# Designing a minibinder for a MazG-like protein

## The target and its site

The target is a MazG-like family protein from Actinomycetes, possibly a single domain of the full protein. The site is a mostly helical surface with a nonpolar patch, charged residues beside it and a loop at either end.

Target sequence: MSTAPNVHMLDIAAIAELAGFLNRHNGREVGEMSMQMLKLAEEYGEAVSAWIGYTGQNPRKGVTHSLDDVLDELADVAIAAMVGIQRLGADPATVIGAKIAQMQGRYDRVEATR

Starting minibinder: MTPEEKKERARKEYERVYKALKKLADAADSPEMYAYVAEFKKLLDNDNATFEEFMSVALKVFSVPLQ

Co-folded model of the target and the binder:
Amino acid sequence: MSTAPNVHMLDIAAIAELAGFLNRHNGREVGEMSMQMLKLAEEYGEAVSAWIGYTGQNPRKGVTHSLDDVLDELADVAIAAMVGIQRLGADPATVIGAKIAQMQGRYDRVEATR
Amino acid sequence: MTPEEKKERARKEYERVYKALKKLADAADSPEMYAYVAEFKKLLDNDNATFEEFMSVALKVFSVPLQ
């Protein structure tokens, strides 16, 4: 069986297309970028709700969510952040890549000290 | 986009945030979160509420410790 399942990989070009669409139709002024920040707040709230439901931290309700629900909401947080970076005029792959390199260097120094 | 269209778009986003915050308070079963969500609802009913006011209250909800 050579047919792979339908797997969608992170498509940075699609992020740029969405961000471009939003900038053209909604504008790029402070009020619109504020709405982009508000989108992050929305997605963060959804992610925490799913986490509480997955871990059963509300004893009255118990377990109400799957791990897939948590992953879906975390993906929404990541997408909203990448769209925000792009709308503010930067390439999310470049910005995130630089931060990953910084974090890796920090972890390497910690390991080297002991 | 006209000023009126921008205002309506913002209102819809604030409503989505309200719903997410209410869902979070329900998930956490948190009386303190419910109180801040009620503050957010008051802002939503006030045509003059600002982004800074909405975000300040949302951040209070997120800052409530889970028990």
């Amino acid at each position: 069986m050579s047919t792979a399942p339908n797997v969608h990989m992170l498509d940075i070009a699609a992020i740029a297309e969405l961000a471009g669409f939003l900038n053209r139709h909604n504008g790029r002024e402070v009020g619109e970028m504020s709405m982009q920040m508000l989108k992050l707040a929305e997605e963060y709230g959804e992610a925490v709700s799913a986490w509480i439901g997955y871990t059963g931290q509300n004893p009255r309700k118990g377990v109400t969510h799957s791990l897939d629900d948590v992953l879906d909401e975390l993906a929404d947080v990541a997408i909203a952040a990448m769209v925000g970076i792009q709308r503010l005029g930067a390439d999310p792959a470049t910005v995130i890549g630089a931060k990953i390199a910084q974090m890796q260097g920090r972890y390497d120094r910690v390991e080297a000290t002991r | 986009m006209t000023p009126e269209e921008k205002k309506e778009r913002a209102r819809k986003e604030y409503e989505r945030v309200y719903k997410a915050l209410k869902k979070l308070a329900d998930a956490a079963d948190s009386p303190e979160m419910y109180a801040y969500v009620a503050e957010f609802k008051k802002l939503l009913d006030n045509d003059n509420a600002t982004f800074e006011e909405f975000m300040s209250v949302a951040l209070k909800v997120f800052s409530v410790p889970l028990q």

The binder's helix 1 lies along the site, while its helix 3 adds nonpolar contacts. All structures and binding effects here are computed, not measured. Each variant is built on and compared with the parent, the best design so far.

## The binder's termini and the polar rim

We begin with M1N/A27Q. The binder's N-terminal Met1 rests on target Asn26. Its Ala27, late in helix 1, touches target Ser49 and Ile52 and bonds through its backbone to Asn58. The computed verdict is beneficial, and this variant becomes the parent. Asn1 hydrogen-bonds to the backbone of target His25, while Gln27 keeps alanine's contacts and adds a hydrogen bond to target Thr64. Either amide may help anchor its end of the helix.

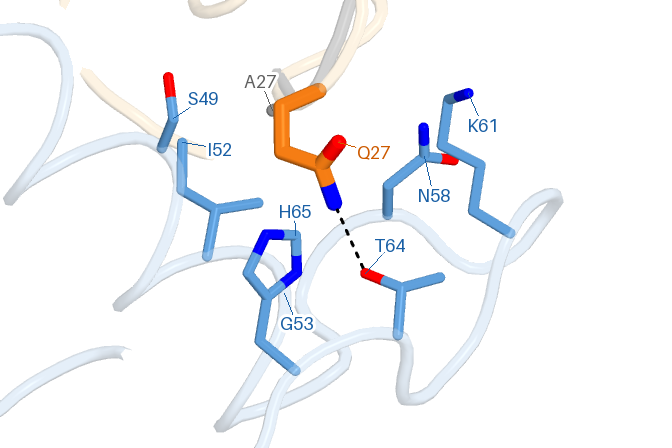
A27Q beside target Ser49, Ile52, Asn58 and Thr64, with the old side chain gray, the new one orange and target residues blue. Each close-up shows one of several predicted models, with close polar atoms joined by dashes; only those that persist from model to model count as bonds in the text.

Next comes E13Q/Q67F. In helix 1, Glu13 lies on target Met35, Leu38 and Lys39, close to the like charge of Glu42. The binder's C-terminal Gln67 grazes target Gln57. The binder bearing these mutations is predicted to hold the target better than the parent, and both are kept. Gln13 hydrogen-bonds to Glu42, and Phe67 lies against target Ile52 and Gln57. Relieved repulsion and added nonpolar burial are both plausible contributors.

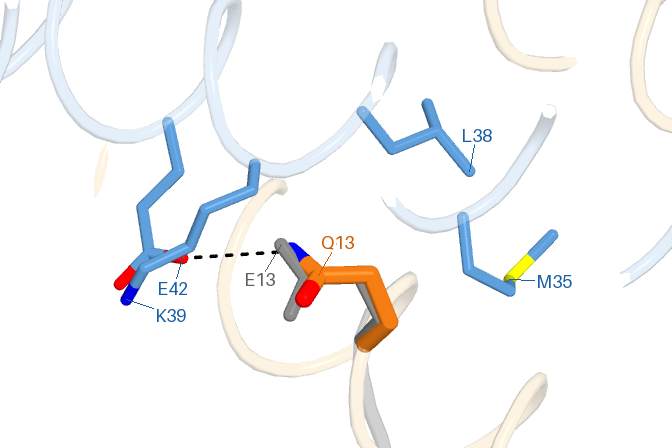
E13Q with target Met35, Leu38, Lys39 and Glu42.

D26E/D29N alters two binder aspartates. Asp26, in helix 1, just reaches target Lys61, and Asp29, in the following loop, forms a salt bridge with target Arg60. The pair is predicted to be unfavorable for binding. Both replacements only brush the target, and the bridge is gone, suggesting that this basic loop prefers a charged partner at 29.

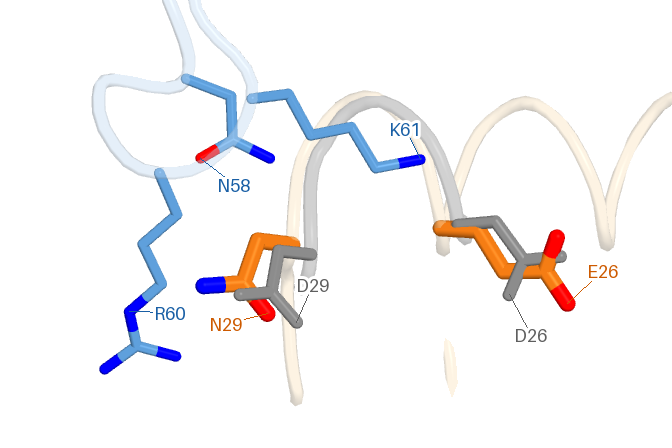
D26E/D29N with target Asn58, Arg60 and Lys61.

## The contact face of helix 1

In A20G/F67L, the binder gives up Ala20, which sits against target Glu42 and Glu46, and the tail's Phe67, on target Ile52 and Gln57. The modelled verdict is strongly detrimental. Gly20 makes only glancing contact, and Leu67 misses Ile52. Both mutations remove packing surface, and glycine may also loosen the helix.

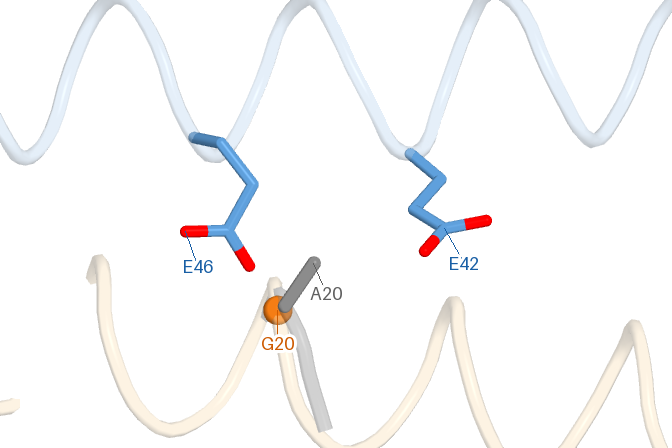
A20G with target Glu42 and Glu46.

V17F/L24Y enlarges two binder side chains. Val17 touches target Leu38; Leu24 touches target Val48 and bonds through its backbone to Ser49. This binder is expected to stick far less well than the parent. Phe17 extends to target Ala41 and Glu42, and Tyr24 to Ile52, but the binder's Phe51 and Met55 both lose Leu38. The added bulk may wedge helix 3 away.

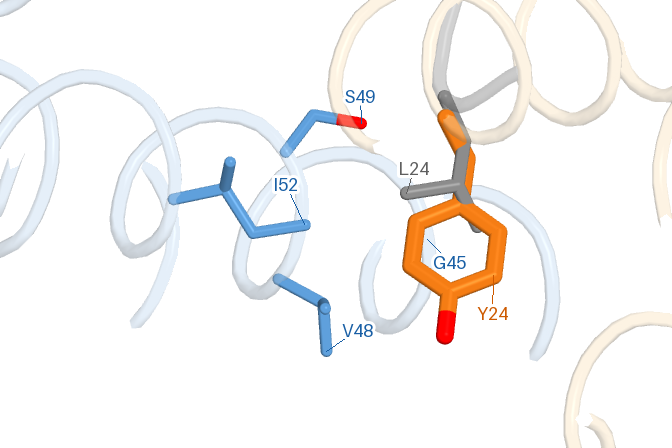
L24Y with target Gly45, Val48, Ser49 and Ile52.

A10I/Q27E replaces the binder's Ala10, on target Met35, and Gln27, the partner of target Thr64. It is predicted to be unfavorable. Ile10 finds no new partner, and binder Arg9 loses its bond to the backbone of target Asn26, though Glu27 keeps Thr64 and adds a bond to the backbone of target Gly53. The contacts give no clear explanation; a branched residue at 10 or a partly buried charge at 27 could be costly.

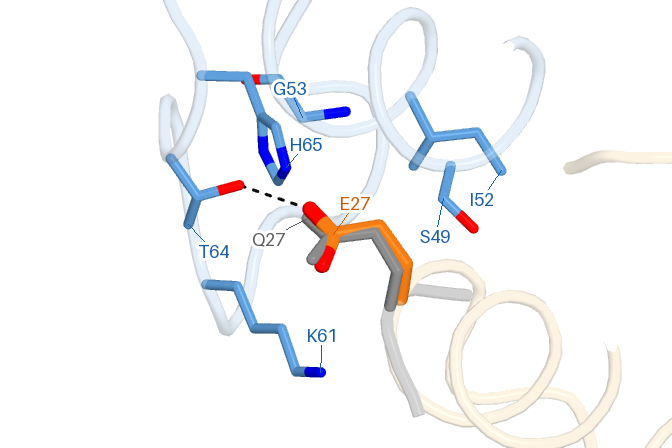
Q27E with target Ser49, Ile52, Gly53 and Thr64.

R9E/R16N exchanges two binder arginines. Arg9 bonds to the backbone of target Asn26 and pairs with Glu32, while Arg16 pairs with target Glu42, near the like charge of Lys39. The computed verdict is detrimental. Asn16 still touches Glu42, but both salt bridges vanish and Glu9 now faces Glu32. These target acids probably favor positive partners.

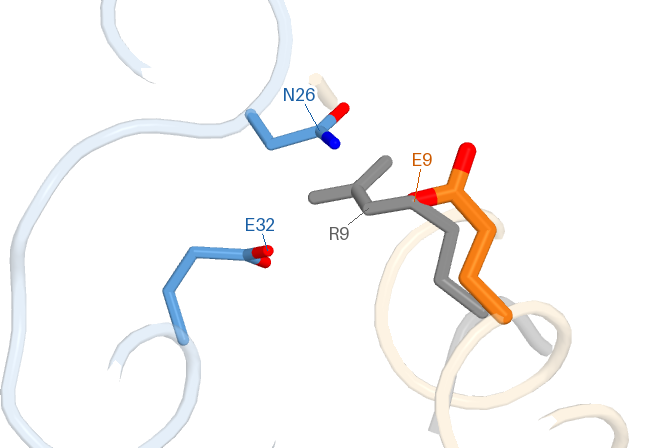
R9E with target Asn26 and Glu32.

K23R/L24Q changes neighbors in the binder: Lys23, which leans on and pairs with target Glu46, and Leu24, at target Val48 and Ser49. The variant is predicted to bind less well than the parent. Arg23 keeps the salt bridge without the packing. Gln24 still touches Val48 but loses the backbone bond to Ser49, and a polar amide is probably a poor match for valine.

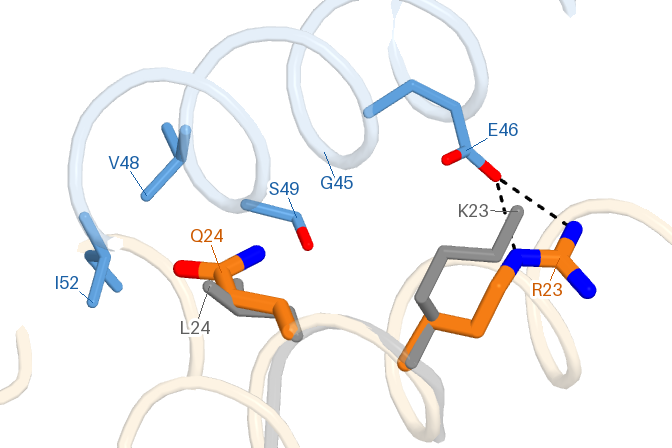
K23R/L24Q with target Glu46, Val48 and Ser49.

R9L/A10P acts early in helix 1, where Arg9 holds target Asn26 and Glu32 and Ala10 meets target Met35. The combination is modelled as highly unfavorable. Pro10 still touches Met35, but Leu9 has no lasting contact, and binder Lys6 and Arg16 also lose their salt bridges. Proline lacks the backbone NH a helix needs, so distortion may compound the loss of arginine.

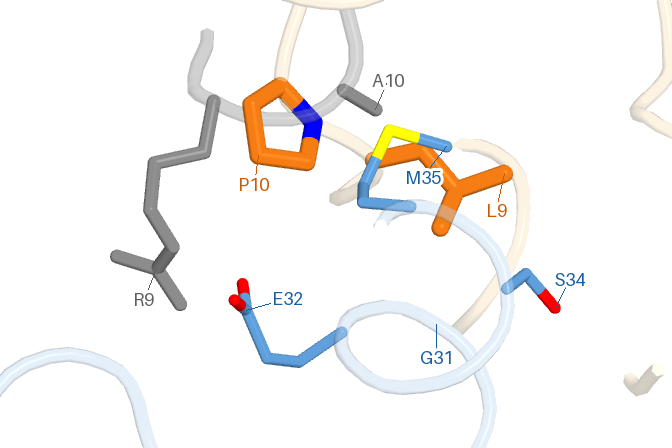
R9L/A10P near target Glu32 and Met35, with the old binder laid onto the new pose.

Y14F/R16S trims the binder's Tyr14, on target Met35 and Leu38, and Arg16, paired with target Glu42. The predicted verdict is detrimental. Phe14 retains both contacts, whereas Ser16 hardly reaches Glu42. As with Asn16, the missing salt bridge is a likely cost, although the lost tyrosine hydroxyl cannot be excluded.

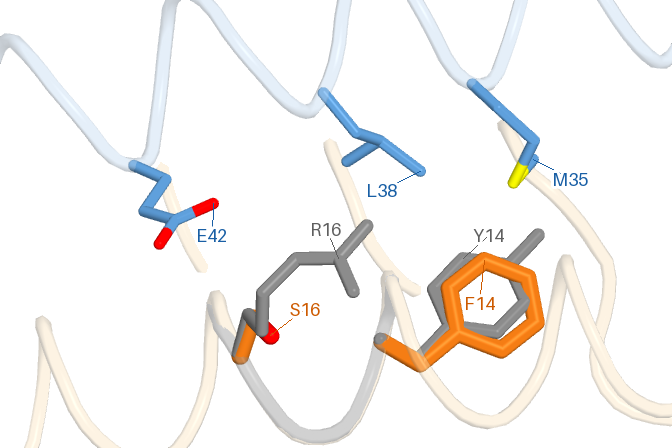
Y14F/R16S with target Met35, Leu38 and Glu42.

## Helix 3 and its neighbors on helix 1

M55V/F62N moves to the binder's helix 3. Met55 covers target Leu38 and Ala41, and Phe62 spans target Ala41, Tyr44 and Gly45. This binder is expected to hold on much more weakly than the parent. Val55 scarcely reaches Leu38, and Asn62 keeps only Tyr44. Small residues such as Ala41 and Gly45 leave a shallow hollow that probably takes large nonpolar side chains to fill.

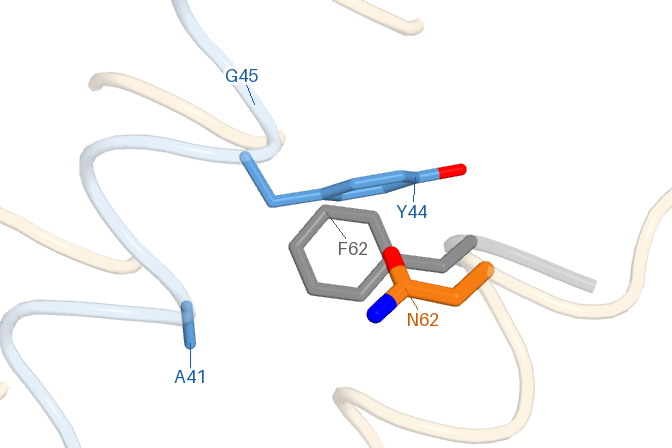
F62N with target Ala41, Tyr44 and Gly45.

Y14I/K22Y returns to helix 1, where Tyr14 lies on target Met35 and Leu38 and Lys22 has no persistent target contact. The pair is predicted to be favorable, giving a new parent. Ile14 touches only Met35, Tyr22 makes no lasting contact either, and binder Asp26 gains a salt bridge to target Lys61. The direct contacts do not explain the gain; the helix may simply seat better.

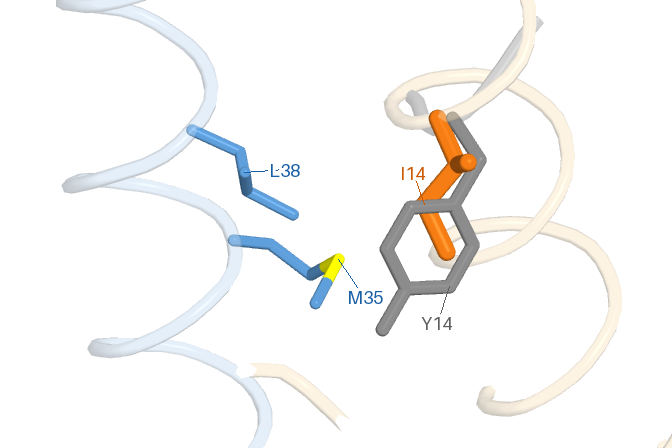
Y14I with target Met35 and Leu38.

N1D/L24Y alters the binder's Asn1, which touches target Asn26 and bonds to the backbone of His25, and Leu24, at target Val48 and Ser49. The modelled verdict is detrimental. Tyr24 again adds target Ile52, while Asp1 loses the hydrogen bond. Aspartate's side chain cannot donate one as asparagine's does, which may account for part of the decline.

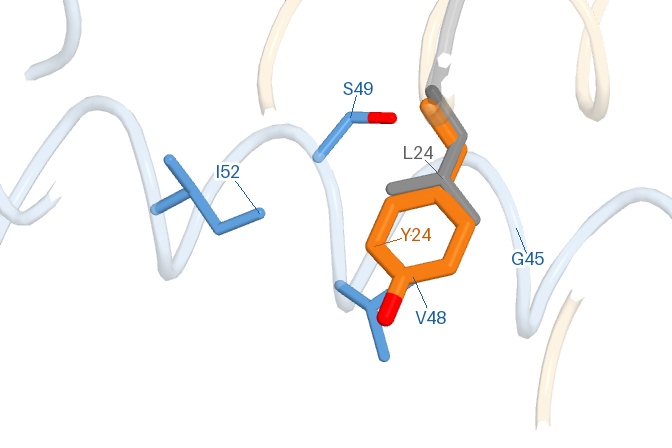
L24Y with target Gly45, Val48, Ser49 and Ile52.

Q27R/F51M replaces the binder's Gln27, bonded to target Thr64, and Phe51 of helix 3, on target Ser34, Met37 and Leu38. The variant is predicted to bind far worse than the parent. Arg27 trades Thr64 for target His65, and Met51 trades Met37 for Met35. Binder Met55 and Leu66 also lose target Ala41 and Ile52, respectively, suggesting a wider loosening that either mutation could cause.

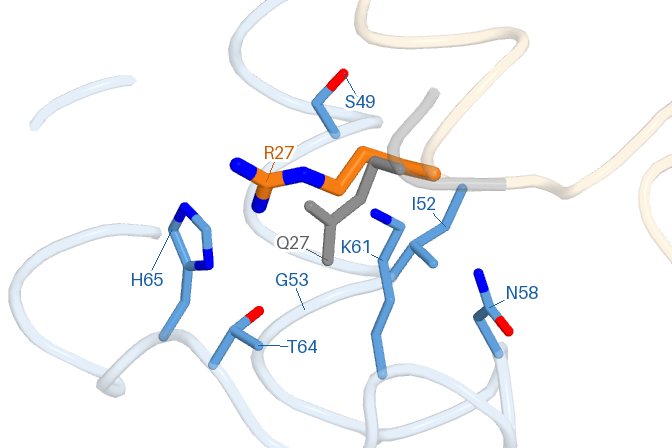
Q27R with target Ser49, Ile52, Thr64 and His65.

A10V/V17F adds bulk at the binder's Ala10, on target Met35, and Val17, on target Leu38. It is computed to be highly unfavorable. Val10 gains no partner, Phe17 again reaches target Ala41 and Glu42, and binder Asn1 and Arg9 lose contacts with target Asn26. Both Phe17 variants fall steeply, which suggests crowding there, though neither tests it alone.

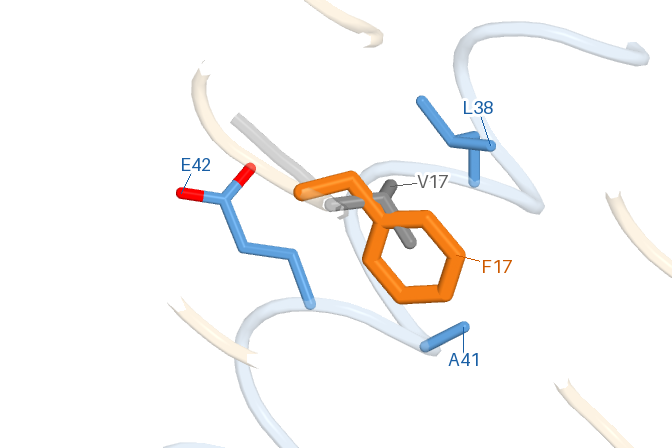
V17F with target Leu38, Ala41 and Glu42.

## The lysines of helix 1

K6L/K23R changes the binder's Lys6, paired with target Glu29, and Lys23, which pairs with target Glu46 and rests on it and Ser49. The predicted verdict is strongly detrimental. Leu6 touches target Glu32 but forms no salt bridge, and Arg23 again keeps its bridge without the packing. Charge pairing at 6 and lysine's fit at 23 may both matter.

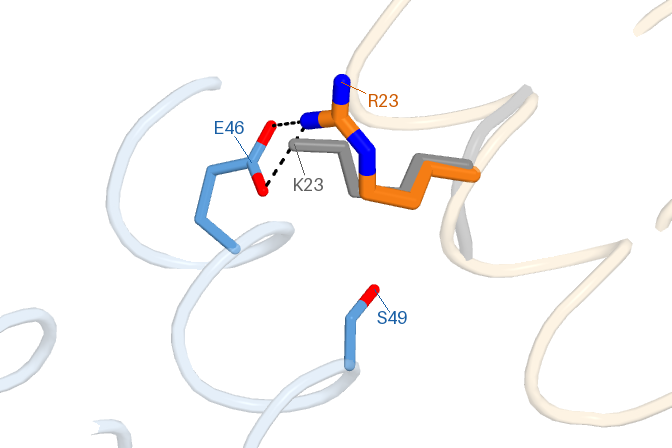
K23R with target Glu46 and Ser49.

I14L/K23L places leucine at the binder's Ile14, on target Met35, and Lys23, at target Glu46 and Ser49. This binder is expected to stick much less well than the parent. Leu14 switches to target Leu38, while Leu23 only skims Ser49, and binder Ala20 also loses Glu46. Leaving that acid without a partner is a plausible cost, perhaps joined by altered packing at 14.

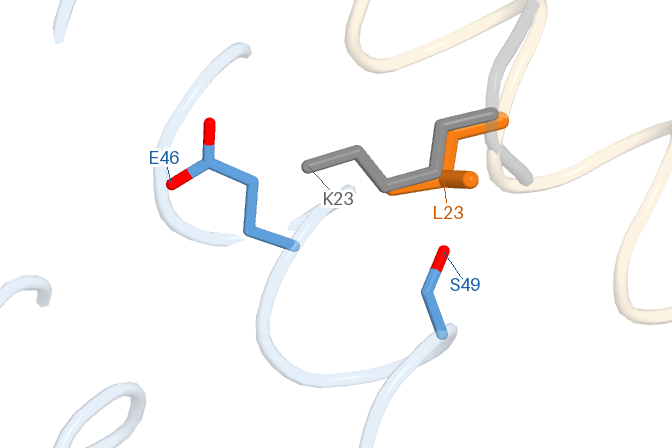
K23L with target Glu46 and Ser49.

K6F/L24Y puts rings in place of the binder's Lys6, paired with target Glu29, and Leu24, at target Val48 and Ser49. The pair is predicted to be unfavorable. Phe6 spreads over target Gly31, Glu32 and Met35, and Tyr24 again reaches Ile52, but the Glu29 bridge and contacts with target Asn26 disappear. The extra nonpolar contact apparently fails to repay the polar losses.

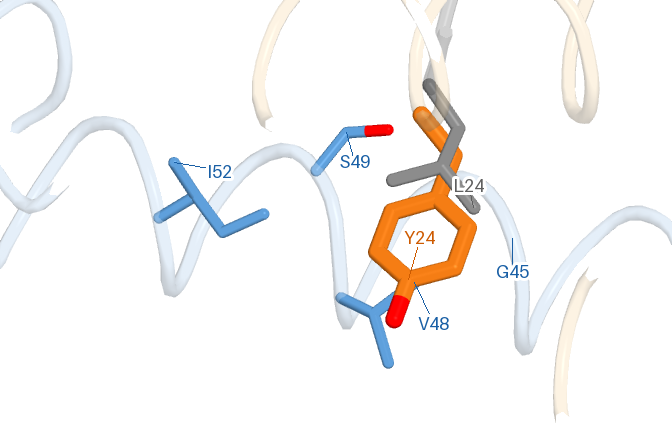
L24Y with target Gly45, Val48, Ser49 and Ile52.

## What the target wants

The best design carries M1N/E13Q/Y14I/K22Y/A27Q/Q67F. It is predicted to bind far better than the starting design, with a confidently modelled interface.

Final sequence: NTPEEKKERARKQIERVYKALYKLADQADSPEMYAYVAEFKKLLDNDNATFEEFMSVALKVFSVPLF

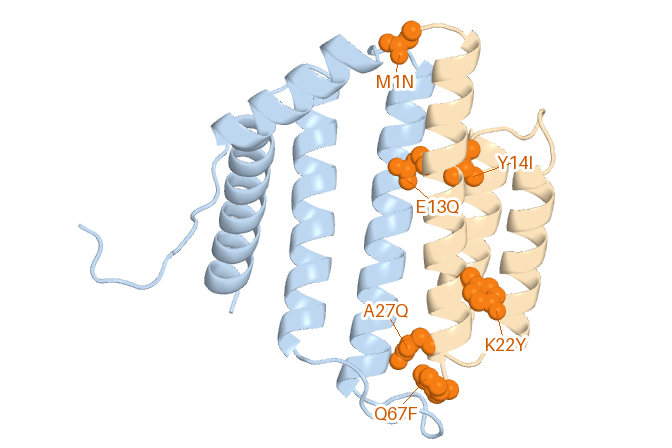
The final complex, with the target pale blue, the binder pale orange and side chains that differ from the start as orange spheres.

Because mutations came in pairs, single-position preferences remain inferences. The predictions favor a closely fitted nonpolar center, running from target Met35 to Ile52. Helix 1 meets it with small Ala10 and Ala20 and aliphatic Ile14, Val17 and Leu24. Helix 3 and the tail supply larger side chains: Phe51, Met55, Phe62, Leu66 and Phe67.

Around that center, they favor complementary charges. Binder Lys6, Arg9, Arg16 and Lys23 pair with target Glu29, Glu32, Glu42 and Glu46, respectively, and binder Asp26 and Asp29 with target Lys61 and Arg60. Neutral amides suit binder positions 1, 13 and 27, bonding to target His25, Glu42 and Thr64.

The predictions disfavor giving up those salt bridges, putting glycine at 20 or proline at 10, enlarging Ala10, and shrinking the large nonpolar residues of helix 3 and the tail. They also disfavor rings at 17 and 24, even though these touch more of the target.